A phenylalanine side chain projects from a helix of human secretoglobin family 1D member 2, the target of this design exercise. The site around it mixes leucines and an isoleucine with polar and charged residues, and the binder was an antibody Fv. Every structure and outcome described here is a computer prediction, based on how a model rated the interface, and none was measured.

Target sequence: EFCPALVSELLDFFFISEPLFKLSLAKFDAPPEAVAAKLGVKRCTDQMSLQKRSLIAEVLVKILKKCSV

Starting Fv: VH: QVQLVQSGAEVKKPGSSVKVSCKASGGTRVSNFSHWVRQAPGQGLEWMGEIDISNGNTDYNQRFKGRVTITADESTSTAYMELSSLRSEDTAVYYCARYILGVGALTLSIWGQGTLVTVSS VL: DIVMTQTPLSLSVTPGQPASISCRSSQSLVNINGNTKLHWYLQKPGQSPQLLIYEVSNRASGVPDRFSGSGSGTDFTLKISRVEAEDVGVYYCMQSLENPYTFGQGTKLEIK

Co-folded model of the target and the binder:
Amino acid sequence: EFCPALVSELLDFFFISEPLFKLSLAKFDAPPEAVAAKLGVKRCTDQMSLQKRSLIAEVLVKILKKCSV
Amino acid sequence: QVQLVQSGAEVKKPGSSVKVSCKASGGTRVSNFSHWVRQAPGQGLEWMGEIDISNGNTDYNQRFKGRVTITADESTSTAYMELSSLRSEDTAVYYCARYILGVGALTLSIWGQGTLVTVSS
Amino acid sequence: DIVMTQTPLSLSVTPGQPASISCRSSQSLVNINGNTKLHWYLQKPGQSPQLLIYEVSNRASGVPDRFSGSGSGTDFTLKISRVEAEDVGVYYCMQSLENPYTFGQGTKLEIK
């Protein structure tokens, strides 16, 4: 399954710089328009405080852990 | 493998400023947020503030009343902490700290080696 | 600011004996997701702080299982089941629920 990789990508999305995140996405050979869309959303969420990003990440990790046994 | 490397010790006079650097190297999964914590000799730990290296947004401990300025250079993964109007009680070891993603907690899991700043006449 | 109060401030322990450190916060450290943002650090002599336990009871990587954490809300305990010479240093609790992050005063552990 994809759950450990999804958790890692989620943490990268919220907490790693946009250039490093873009580099991590390049490994998956994603279509350019998908990469641009993800980066666009990241620019918006990067405006949030550390505390807000952490609260959202906590919830999403809980949801993703229900995928893994 | 991930290291936070800080600039060297400094001796300063009262009323002057000091700027300490902290560079992240040797890994890729370090959060964008750099924190600063100080420790006076024989004393406990005091959080000074944080910066999002990617956009420069900061949050400061009000105990420093605008004397602290934290900046960053994203291209070198380096954060800077400047403390102005130095007093003798600012003599302390200054640490930078960040968290490593994937080690369980969103908390300060890696620390720099510390930078001793001595304020004396 | 959230005040963190540690007791005792100093411990002298015979090797092989247990040790217990208490931390009390001035308000609940539980966030809106139900996670408790209380962490423990050890600062060995001449070293930077290192993370021991995060979110009350989770041991950080490489931390021996003789270290355990417990507690809830405002009252927390760090226990060392069998103190060893390498455990010497100052122990700090820390809250990351809100800025500014705040630490307890520290508990110095020594071997007698």
């Amino acid at each position: 399954e994809f759950c450990p990789a999804l958790v890692s990508e989620l943490l990268d999305f919220f907490f790693i710089s946009e250039p490093l995140f873009k580099l991590s996405l390049a490994k998956f050979d994603a279509p350019p328009e998908a990469v641009a869309a993800k980066l666009g959303v990241k620019r918006c969420t990067d405006q949030m405080s550390l505390q807000k990003r952490s609260l959202i990440a906590e919830v999403l990790v809980k949801i993703l852990k229900k995928c893994s046994v | 493998q991930v290291q936070l490397v800080q600039s060297g010790a400094e001796v300063k006079k009262p009323g002057s400023s000091v700027k300490v650097s902290c560079k992240a190297s040797g890994g890729t999964r370090v959060s964008n947020f750099s924190h600063w914590v100080r420790q006076a000799p024989g004393q406990g730990l005091e959080w000074m503030g944080e910066i999002d290296i990617s956009n420069g947004n900061t949050d400061y401990n009000q105990r420093f009343k605008g004397r602290v300025t934290i900046t960053a250079d994203e291209s070198t993964s380096t954060a800077y902490m400047e403390l102005s109007s130095l007093r003798s009680e600012d003599t302390a070891v200054y640490y930078c700290a960040r968290y490593i993603l994937g080690v369980g907690a969103l908390t300060l899991s890696i620390w720099g080696q510390g930078t001793l700043v001595t304020v004396s006449s | 600011d959230i005040v963190m109060t540690q007791t005792p401030l100093s411990l002298s322990v015979t090797p092989g004996q247990p040790a217990s450190i208490s931390c009390r916060s001035s308000q609940s450290l539980v966030n809106i997701n139900g996670n408790t943002k209380l962490h423990w650090y050890l600062q060995k002599p001449g070293q930077s702080p290192q993370l021991l336990i995060y979110e009350v009871s989770n041991r950080a990587s490489g931390v021996p299982d003789r270290f355990s954490g417990s507690g809830s809300g405002t009252d927390f305990t760090l226990k060392i089941s069998r103190v060893e010479a390498e455990d010497v240093g100052v122990y700090y609790c820390m809250q990351s629920l809100e800025n500014p992050y705040t630490f307890g005063q520290g508990t110095k552990l020594e071997i007698k």

Residues are numbered sequentially along each chain, without an antibody numbering scheme, and binder residues are labelled heavy or light. At the start, the heavy chain lay against target Phe15, Leu50 and Arg53, while light CDR-L1 gathered around target Leu55 and Glu58. Each mutant was built on the reference, meaning the best design so far, and compared with it. Substitutions were carried forward only when a mutant became the new reference.

## Mutant 1: light Ile32 and Asn35

Light Ile32→Trp and light Asn35→Glu were made together in CDR-L1. The isoleucine had rested on target Leu55, and the asparagine had lain against target Glu58 and hydrogen-bonded to it.

The modelled interface deteriorated. The mutant could not be placed on the target with confidence, so its contacts were unknown. Repulsion between the glutamates or crowding by tryptophan were both plausible causes.

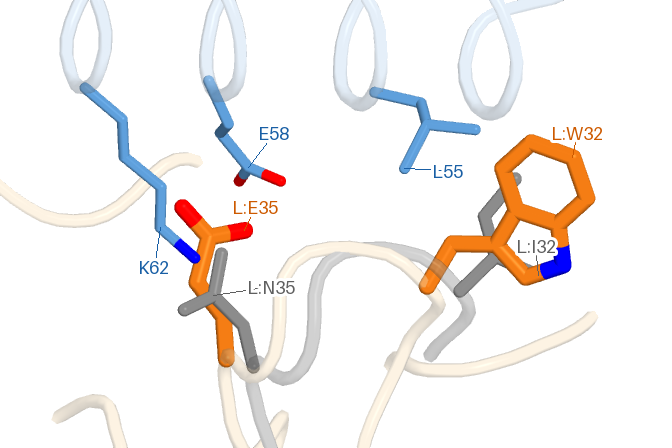
Light Asn35→Glu and Ile32→Trp near target Leu55, Glu58 and Lys62, with old side chains in gray, new ones in orange and target residues in blue. Each close-up shows one of several predicted models, with close polar atoms joined by dashes; the discussion ignores those that don't recur across predictions.

## Mutant 2: heavy Val30 and light Ala60

Heavy Val30→Ile enlarged a CDR-H1 residue that grazed target Phe15 and Ile16. Light Ala60→Phe altered a CDR-L2 position with no consistent target contact.

Predicted binding stayed about the same. The isoleucine still only grazed those residues, and the phenylalanine found no partner, so the extra bulk apparently covered little new surface.

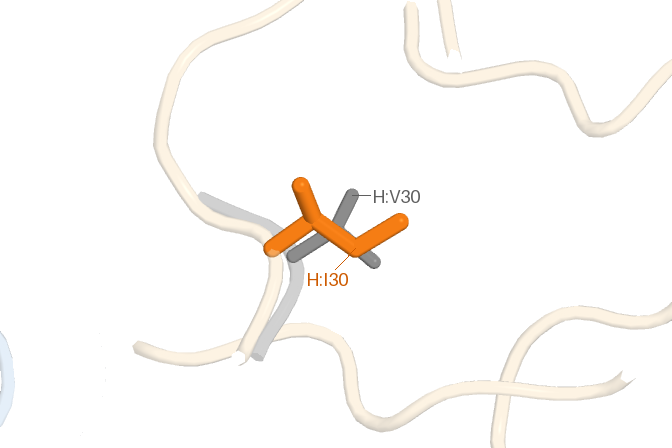
Heavy Val30→Ile, with no target residue near enough to be drawn.

## Mutant 3: light Asn99

Light Asn99→His replaced a CDR-L3 residue that hydrogen-bonded to target Gln51.

There was neither a predicted gain nor a loss. Histidine leaned against target Gln51 without the hydrogen bond, and a few heavy-chain contacts appeared elsewhere. The original bond therefore seemed replaceable.

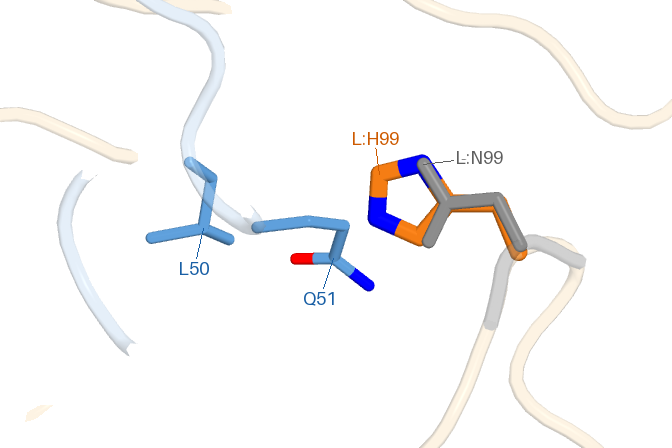
Light Asn99→His beside target Leu50 and Gln51.

## Mutant 4: light Asn35

Light Asn35→Ile put a branched hydrocarbon in place of the amide that hydrogen-bonded to target Glu58.

The modelled interface held level. Isoleucine gave up the bond but stayed against the glutamate. Light Asn31, Asn33 and Lys37 still supplied polar partners for that carboxylate, which probably made another one unnecessary.

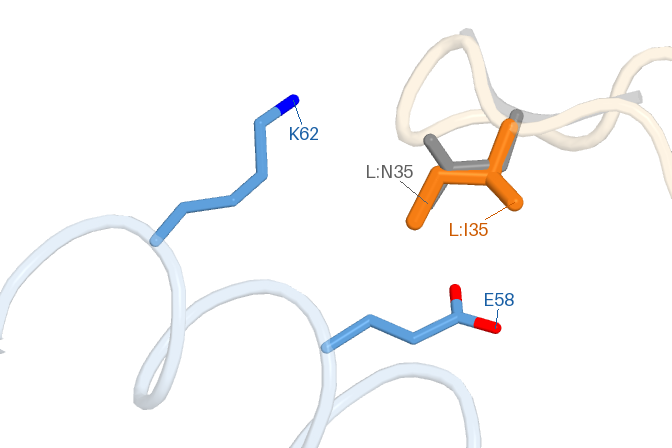
Light Asn35→Ile beside target Glu58 and Lys62.

## Mutant 5: heavy Arg29 and Gly102, light Asn35

Heavy Arg29→Ser and heavy Gly102→Leu were combined with light Asn35→Ile. The CDR-H1 arginine had formed a hydrogen bond to target Ser8 and a salt bridge with Asp12. The CDR-H3 glycine had brushed target Leu11, and the asparagine had bonded to target Glu58.

This mutant was predicted to bind much like the reference. Serine lost the arginine's contacts, leucine only skimmed target Ser8, and isoleucine lay against target Glu58 and Lys62. The salt bridge may have been worth little, although the other substitutions could have masked its loss.

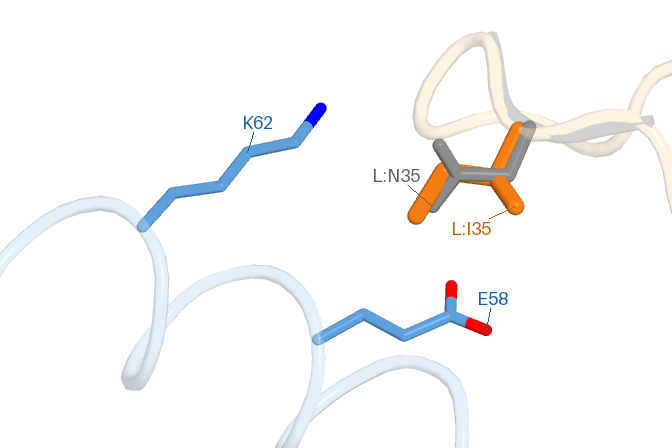
Light Asn35→Ile in the triple mutant, with target Glu58 and Lys62.

## Mutant 6: light Glu55

Light Glu55→Val removed a negative charge in CDR-L2 that sat near the similarly charged target Glu58.

The prediction hardly moved. Valine made no lasting contact with the target. The repulsion may have been mild to begin with, perhaps tempered by the positive charge of light Lys37.

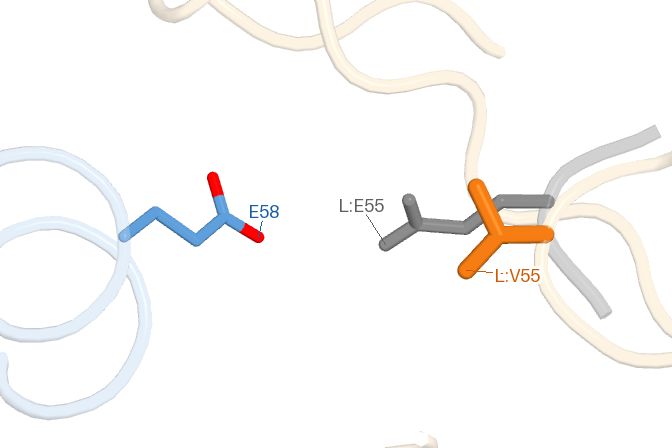
Light Glu55→Val near target Glu58.

## Mutant 7: light Lys37

Light Lys37→Tyr exchanged the CDR-L1 lysine, which formed a salt bridge with target Glu58, for a neutral aromatic residue.

The result was a predicted loss. Tyrosine hydrogen-bonded to target Ser54 and Glu58, while heavy-chain packing shifted around target Leu50. Neutral hydrogen bonds apparently could not stand in for a positive charge beside this glutamate.

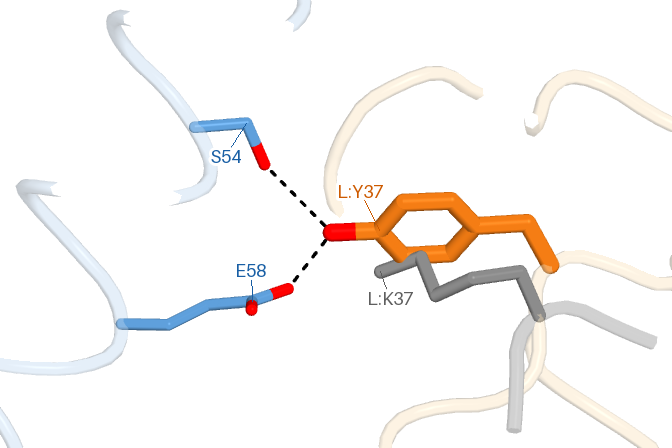
Light Lys37→Tyr with target Ser54 and Glu58.

## Mutant 8: heavy Asn32

Heavy Asn32→Pro changed a CDR-H1 residue that lay along target Phe15, Ile16 and Ser17. It had shared a main-chain hydrogen bond with target Phe15 and also bonded to the backbone of Ser17.

The mutant was predicted to bind more weakly. Proline touched only target Phe15, both hydrogen bonds disappeared, and nearby heavy Arg29 lost its partners. Proline lacks an amide hydrogen and restricts backbone angles, so it probably kept the loop from pairing with the target's main chain.

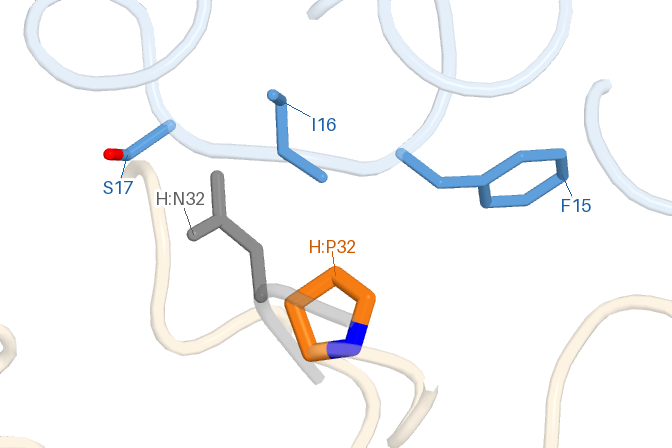
Heavy Asn32→Pro alongside target Phe15, Ile16 and Ser17.

## Mutant 9: heavy Ser31 and Asp52, light Asn99

This mutant carried heavy Ser31→Phe, heavy Asp52→Glu and light Asn99→Gln. The CDR-H1 serine had just reached target Phe15, the CDR-H2 aspartate had formed a salt bridge with target Arg53, and the asparagine had bonded to target Gln51.

The modelled interface probably deteriorated. The Fv shifted on the target, with the new phenylalanine against target Phe15 and the glutamine against target Gln51. Glutamate kept the salt bridge but approached target Asp46. That meeting of like charges may have hurt, though the three effects could not be separated.

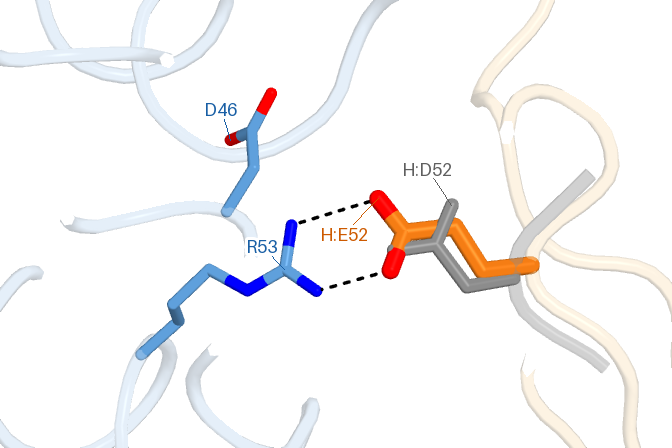
Heavy Asp52→Glu in the triple mutant, with target Asp46 and Arg53.

## Mutant 10: heavy Phe33 and light Asn33

Heavy Phe33→Tyr added a hydroxyl to a CDR-H1 ring resting on target Leu50 and Arg53. Light Asn33→Asp put a charge on a CDR-L1 residue that hydrogen-bonded to target Glu58, to the backbone of Leu55 and, through its own backbone, to Lys62.

A large predicted loss followed, and no reliable arrangement of the complex emerged. Aspartate's side chain cannot donate hydrogen bonds as asparagine's does, and it would be expected to repel target Glu58. Pressing a hydroxyl into a nonpolar contact could also have been costly.

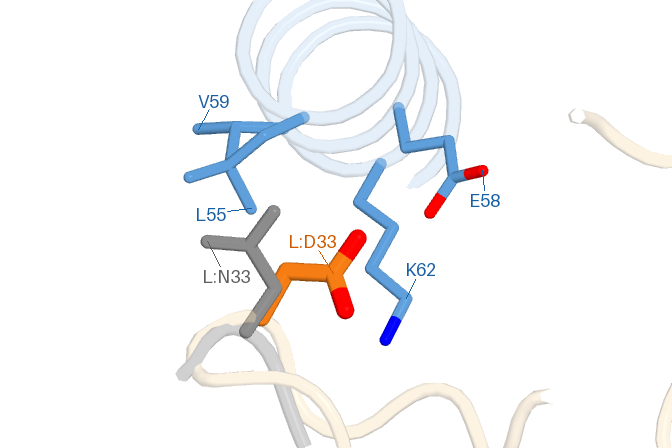
Light Asn33→Asp near target Leu55, Glu58, Val59 and Lys62.

## Mutant 11: heavy Tyr99

Heavy Tyr99→Phe took the hydroxyl off a CDR-H3 ring that sat against target Leu50.

The modelled interface improved, and this mutant became the reference. The ring now touched target Phe15 as well as Leu50, and heavy Phe33 also reached target Phe15. Losing the polar group probably let these hydrophobic side chains settle together, outweighing a lost hydrogen bond between heavy Asn32 and target Ser17.

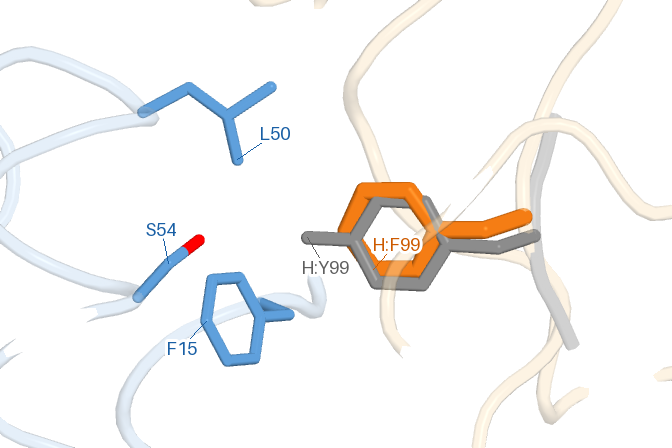
Heavy Tyr99→Phe among target Phe15, Leu50 and Ser54.

## Mutant 12: heavy Asn32 and Ile53, light Asn35

Heavy Asn32→Ile, heavy Ile53→Leu and light Asn35→Ile were introduced together. Heavy Asn32 had paired with the backbone of target Phe15 and touched Ile16 and Ser17. Heavy Ile53, in CDR-H2, had no regular target partner, and light Asn35 had bonded to target Glu58.

Predicted to bind more tightly, the mutant became the reference with all three substitutions. Heavy Ile32 kept the main-chain bond and lay against target Phe15 and Ser17. Heavy Leu53 stayed out of contact, and light Ile35 rested on target Glu58. Because the light substitution had been neutral alone in the starting design, nonpolar packing by heavy Ile32 was a likely contributor, but no mutant isolated it.

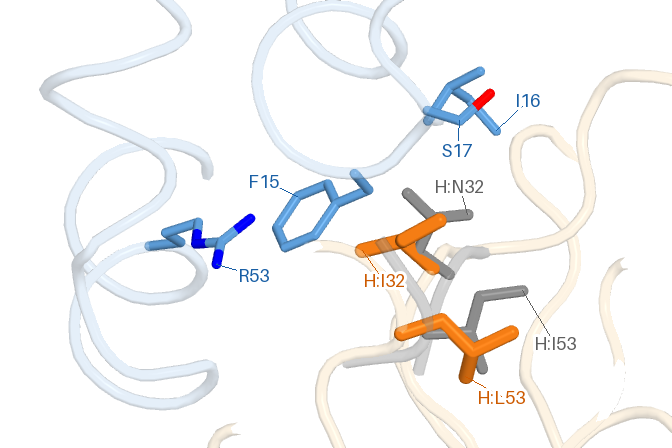
Heavy Asn32→Ile and Ile53→Leu with target Phe15, Ile16, Ser17 and Arg53.

## Mutant 13: heavy Glu50 and Gly102

Heavy Glu50→Val replaced a CDR-H2 glutamate that brushed target Leu50. Heavy Gly102→Asp changed a CDR-H3 glycine that by now had no persistent target contact.

A slight predicted gain made this the reference, and both substitutions were kept. Neither new residue engaged the target steadily, although light Ile35 now reached target Lys62. Removing a charge beside a leucine may have helped, but the contacts did not clearly explain the result.

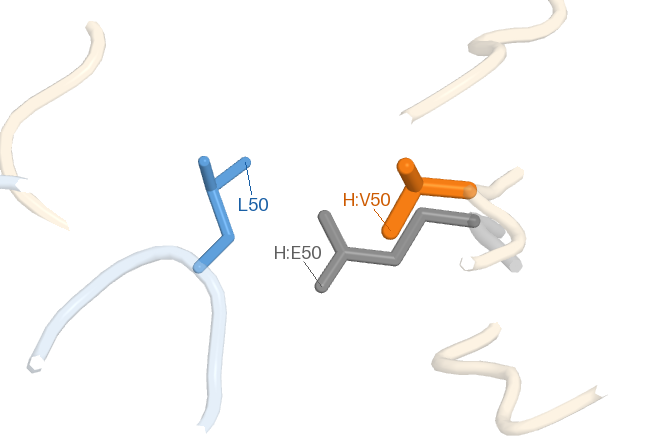
Heavy Glu50→Val near target Leu50.

## Mutant 14: heavy Thr28 and Leu101

Heavy Thr28→Val was paired with heavy Leu101→Met. The CDR-H1 threonine had touched target Leu20, and the CDR-H3 leucine had nestled among target Leu11, Asp12, Phe15 and Ile16.

Predicted binding was essentially unchanged, so the reference stood. Both new residues kept their predecessors' partners, suggesting that side chains of similar size could do the same work.

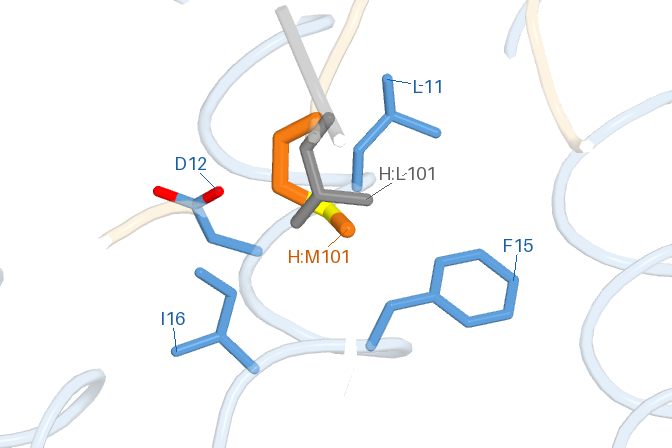
Heavy Leu101→Met among target Leu11, Asp12, Phe15 and Ile16.

## Mutant 15: heavy Asp52

Heavy Asp52→Asn swapped the salt-bridge partner of target Arg53 for a neutral residue of nearly identical shape.

The modelled interface deteriorated. Asparagine made only glancing contact with target Asp46 and Arg53. With shape held almost constant, the missing charge was the likely cause.

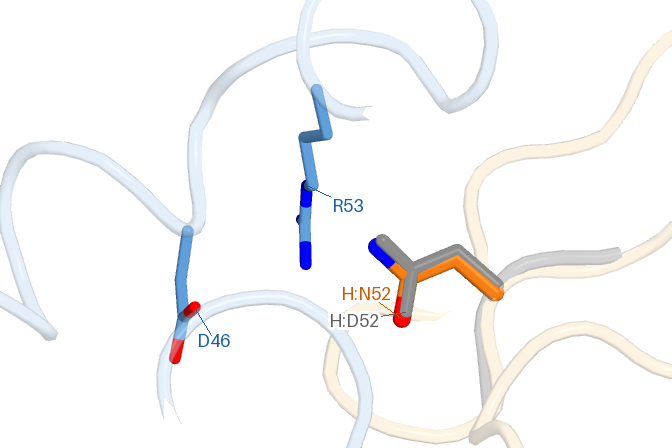
Heavy Asp52→Asn near target Asp46 and Arg53.

## Mutant 16: heavy Ile32 and light Ile35

Heavy Ile32→Tyr and light Ile35→Tyr brought an aromatic ring into each chain's first CDR. The heavy isoleucine had lain against target Phe15 and Ser17, with a main-chain bond to the former, and the light one against target Glu58 and Lys62.

The mutant was predicted to bind far more weakly. Heavy Tyr32 kept the main-chain bond but packed with target Ser17 and Leu20, leaving Phe15. Light Tyr35 retained both partners. Lost packing on target Phe15 or crowding by either ring could have been responsible, though the modest contact changes did not explain so large a loss.

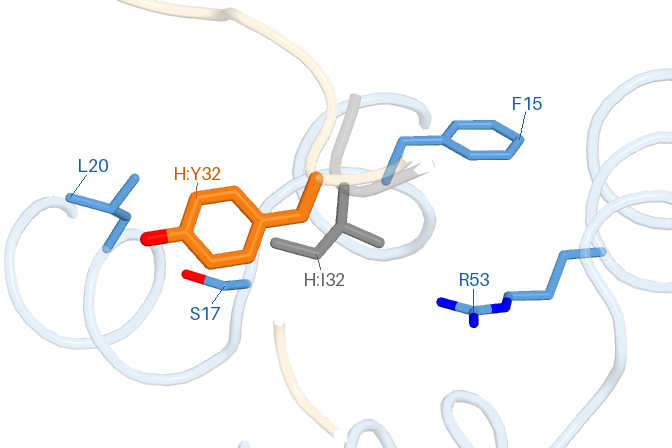
Heavy Ile32→Tyr with target Phe15, Ser17, Leu20 and Arg53.

## Mutant 17: heavy Asp52

Heavy Asp52→Glu, now made alone, lengthened the acidic partner of target Arg53 by one methylene group.

It brought a predicted loss, even though the salt bridge survived. The contacts gave no direct explanation, but the longer, more flexible chain may have fitted less comfortably. Taken with the asparagine result, this suggested that both charge and length mattered.

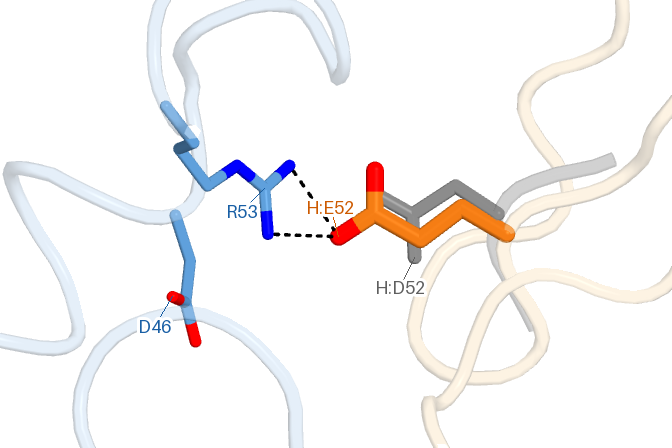
Heavy Asp52→Glu beside target Asp46 and Arg53.

## What the predictions favored

Mutant 13 was the best design overall. It carried heavy Asn32→Ile, Glu50→Val, Ile53→Leu, Tyr99→Phe and Gly102→Asp, together with light Asn35→Ile. It was predicted to bind far more tightly than the starting Fv, and its interface was modelled with moderate confidence.

Final Fv: VH: QVQLVQSGAEVKKPGSSVKVSCKASGGTRVSIFSHWVRQAPGQGLEWMGVIDLSNGNTDYNQRFKGRVTITADESTSTAYMELSSLRSEDTAVYYCARFILDVGALTLSIWGQGTLVTVSS VL: DIVMTQTPLSLSVTPGQPASISCRSSQSLVNINGITKLHWYLQKPGQSPQLLIYEVSNRASGVPDRFSGSGSGTDFTLKISRVEAEDVGVYYCMQSLENPYTFGQGTKLEIK

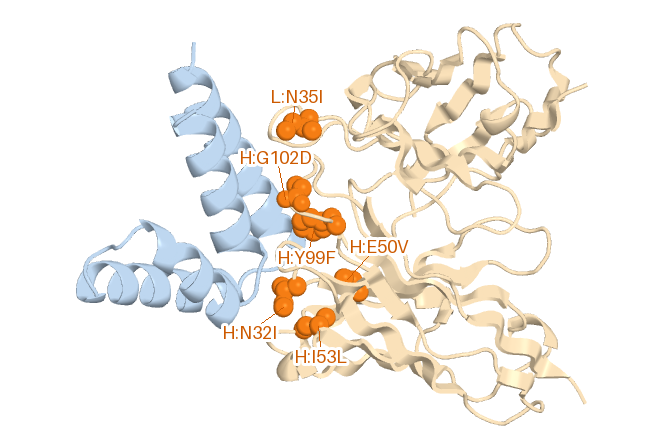
The whole final complex, with the target in pale blue, the binder in pale orange and side chains that differ from the start as orange spheres.

The predictions favored close nonpolar packing around target Phe15 and Leu50. Heavy Phe33 and Phe99 touched both, while heavy Ile32, Leu101 and Leu106 added cover for target Phe15. The clearest evidence came from heavy position 99, where phenylalanine outperformed tyrosine. Heavy position 32 appeared to suit a medium-sized hydrophobic residue that preserved the main-chain hydrogen bond.

Around this patch, the model preferred matched charges: a short, acidic aspartate at heavy position 52 for target Arg53, and lysine at light position 37 for target Glu58. Light Asn31 and Asn33 supplied hydrogen bonds to that glutamate, and light Ile32 covered target Leu55. Light positions 35, 55 and 99 each tolerated a single substitution with little predicted effect.

The predictions argued against proline at heavy position 32, neutralizing or lengthening heavy Asp52, and tyrosine in place of light Lys37. Less certainly, because the substitutions came in pairs, they also disfavored new acidic residues near target Glu58, a hydroxyl on heavy Phe33, and large aromatic rings at heavy position 32 or light positions 32 and 35.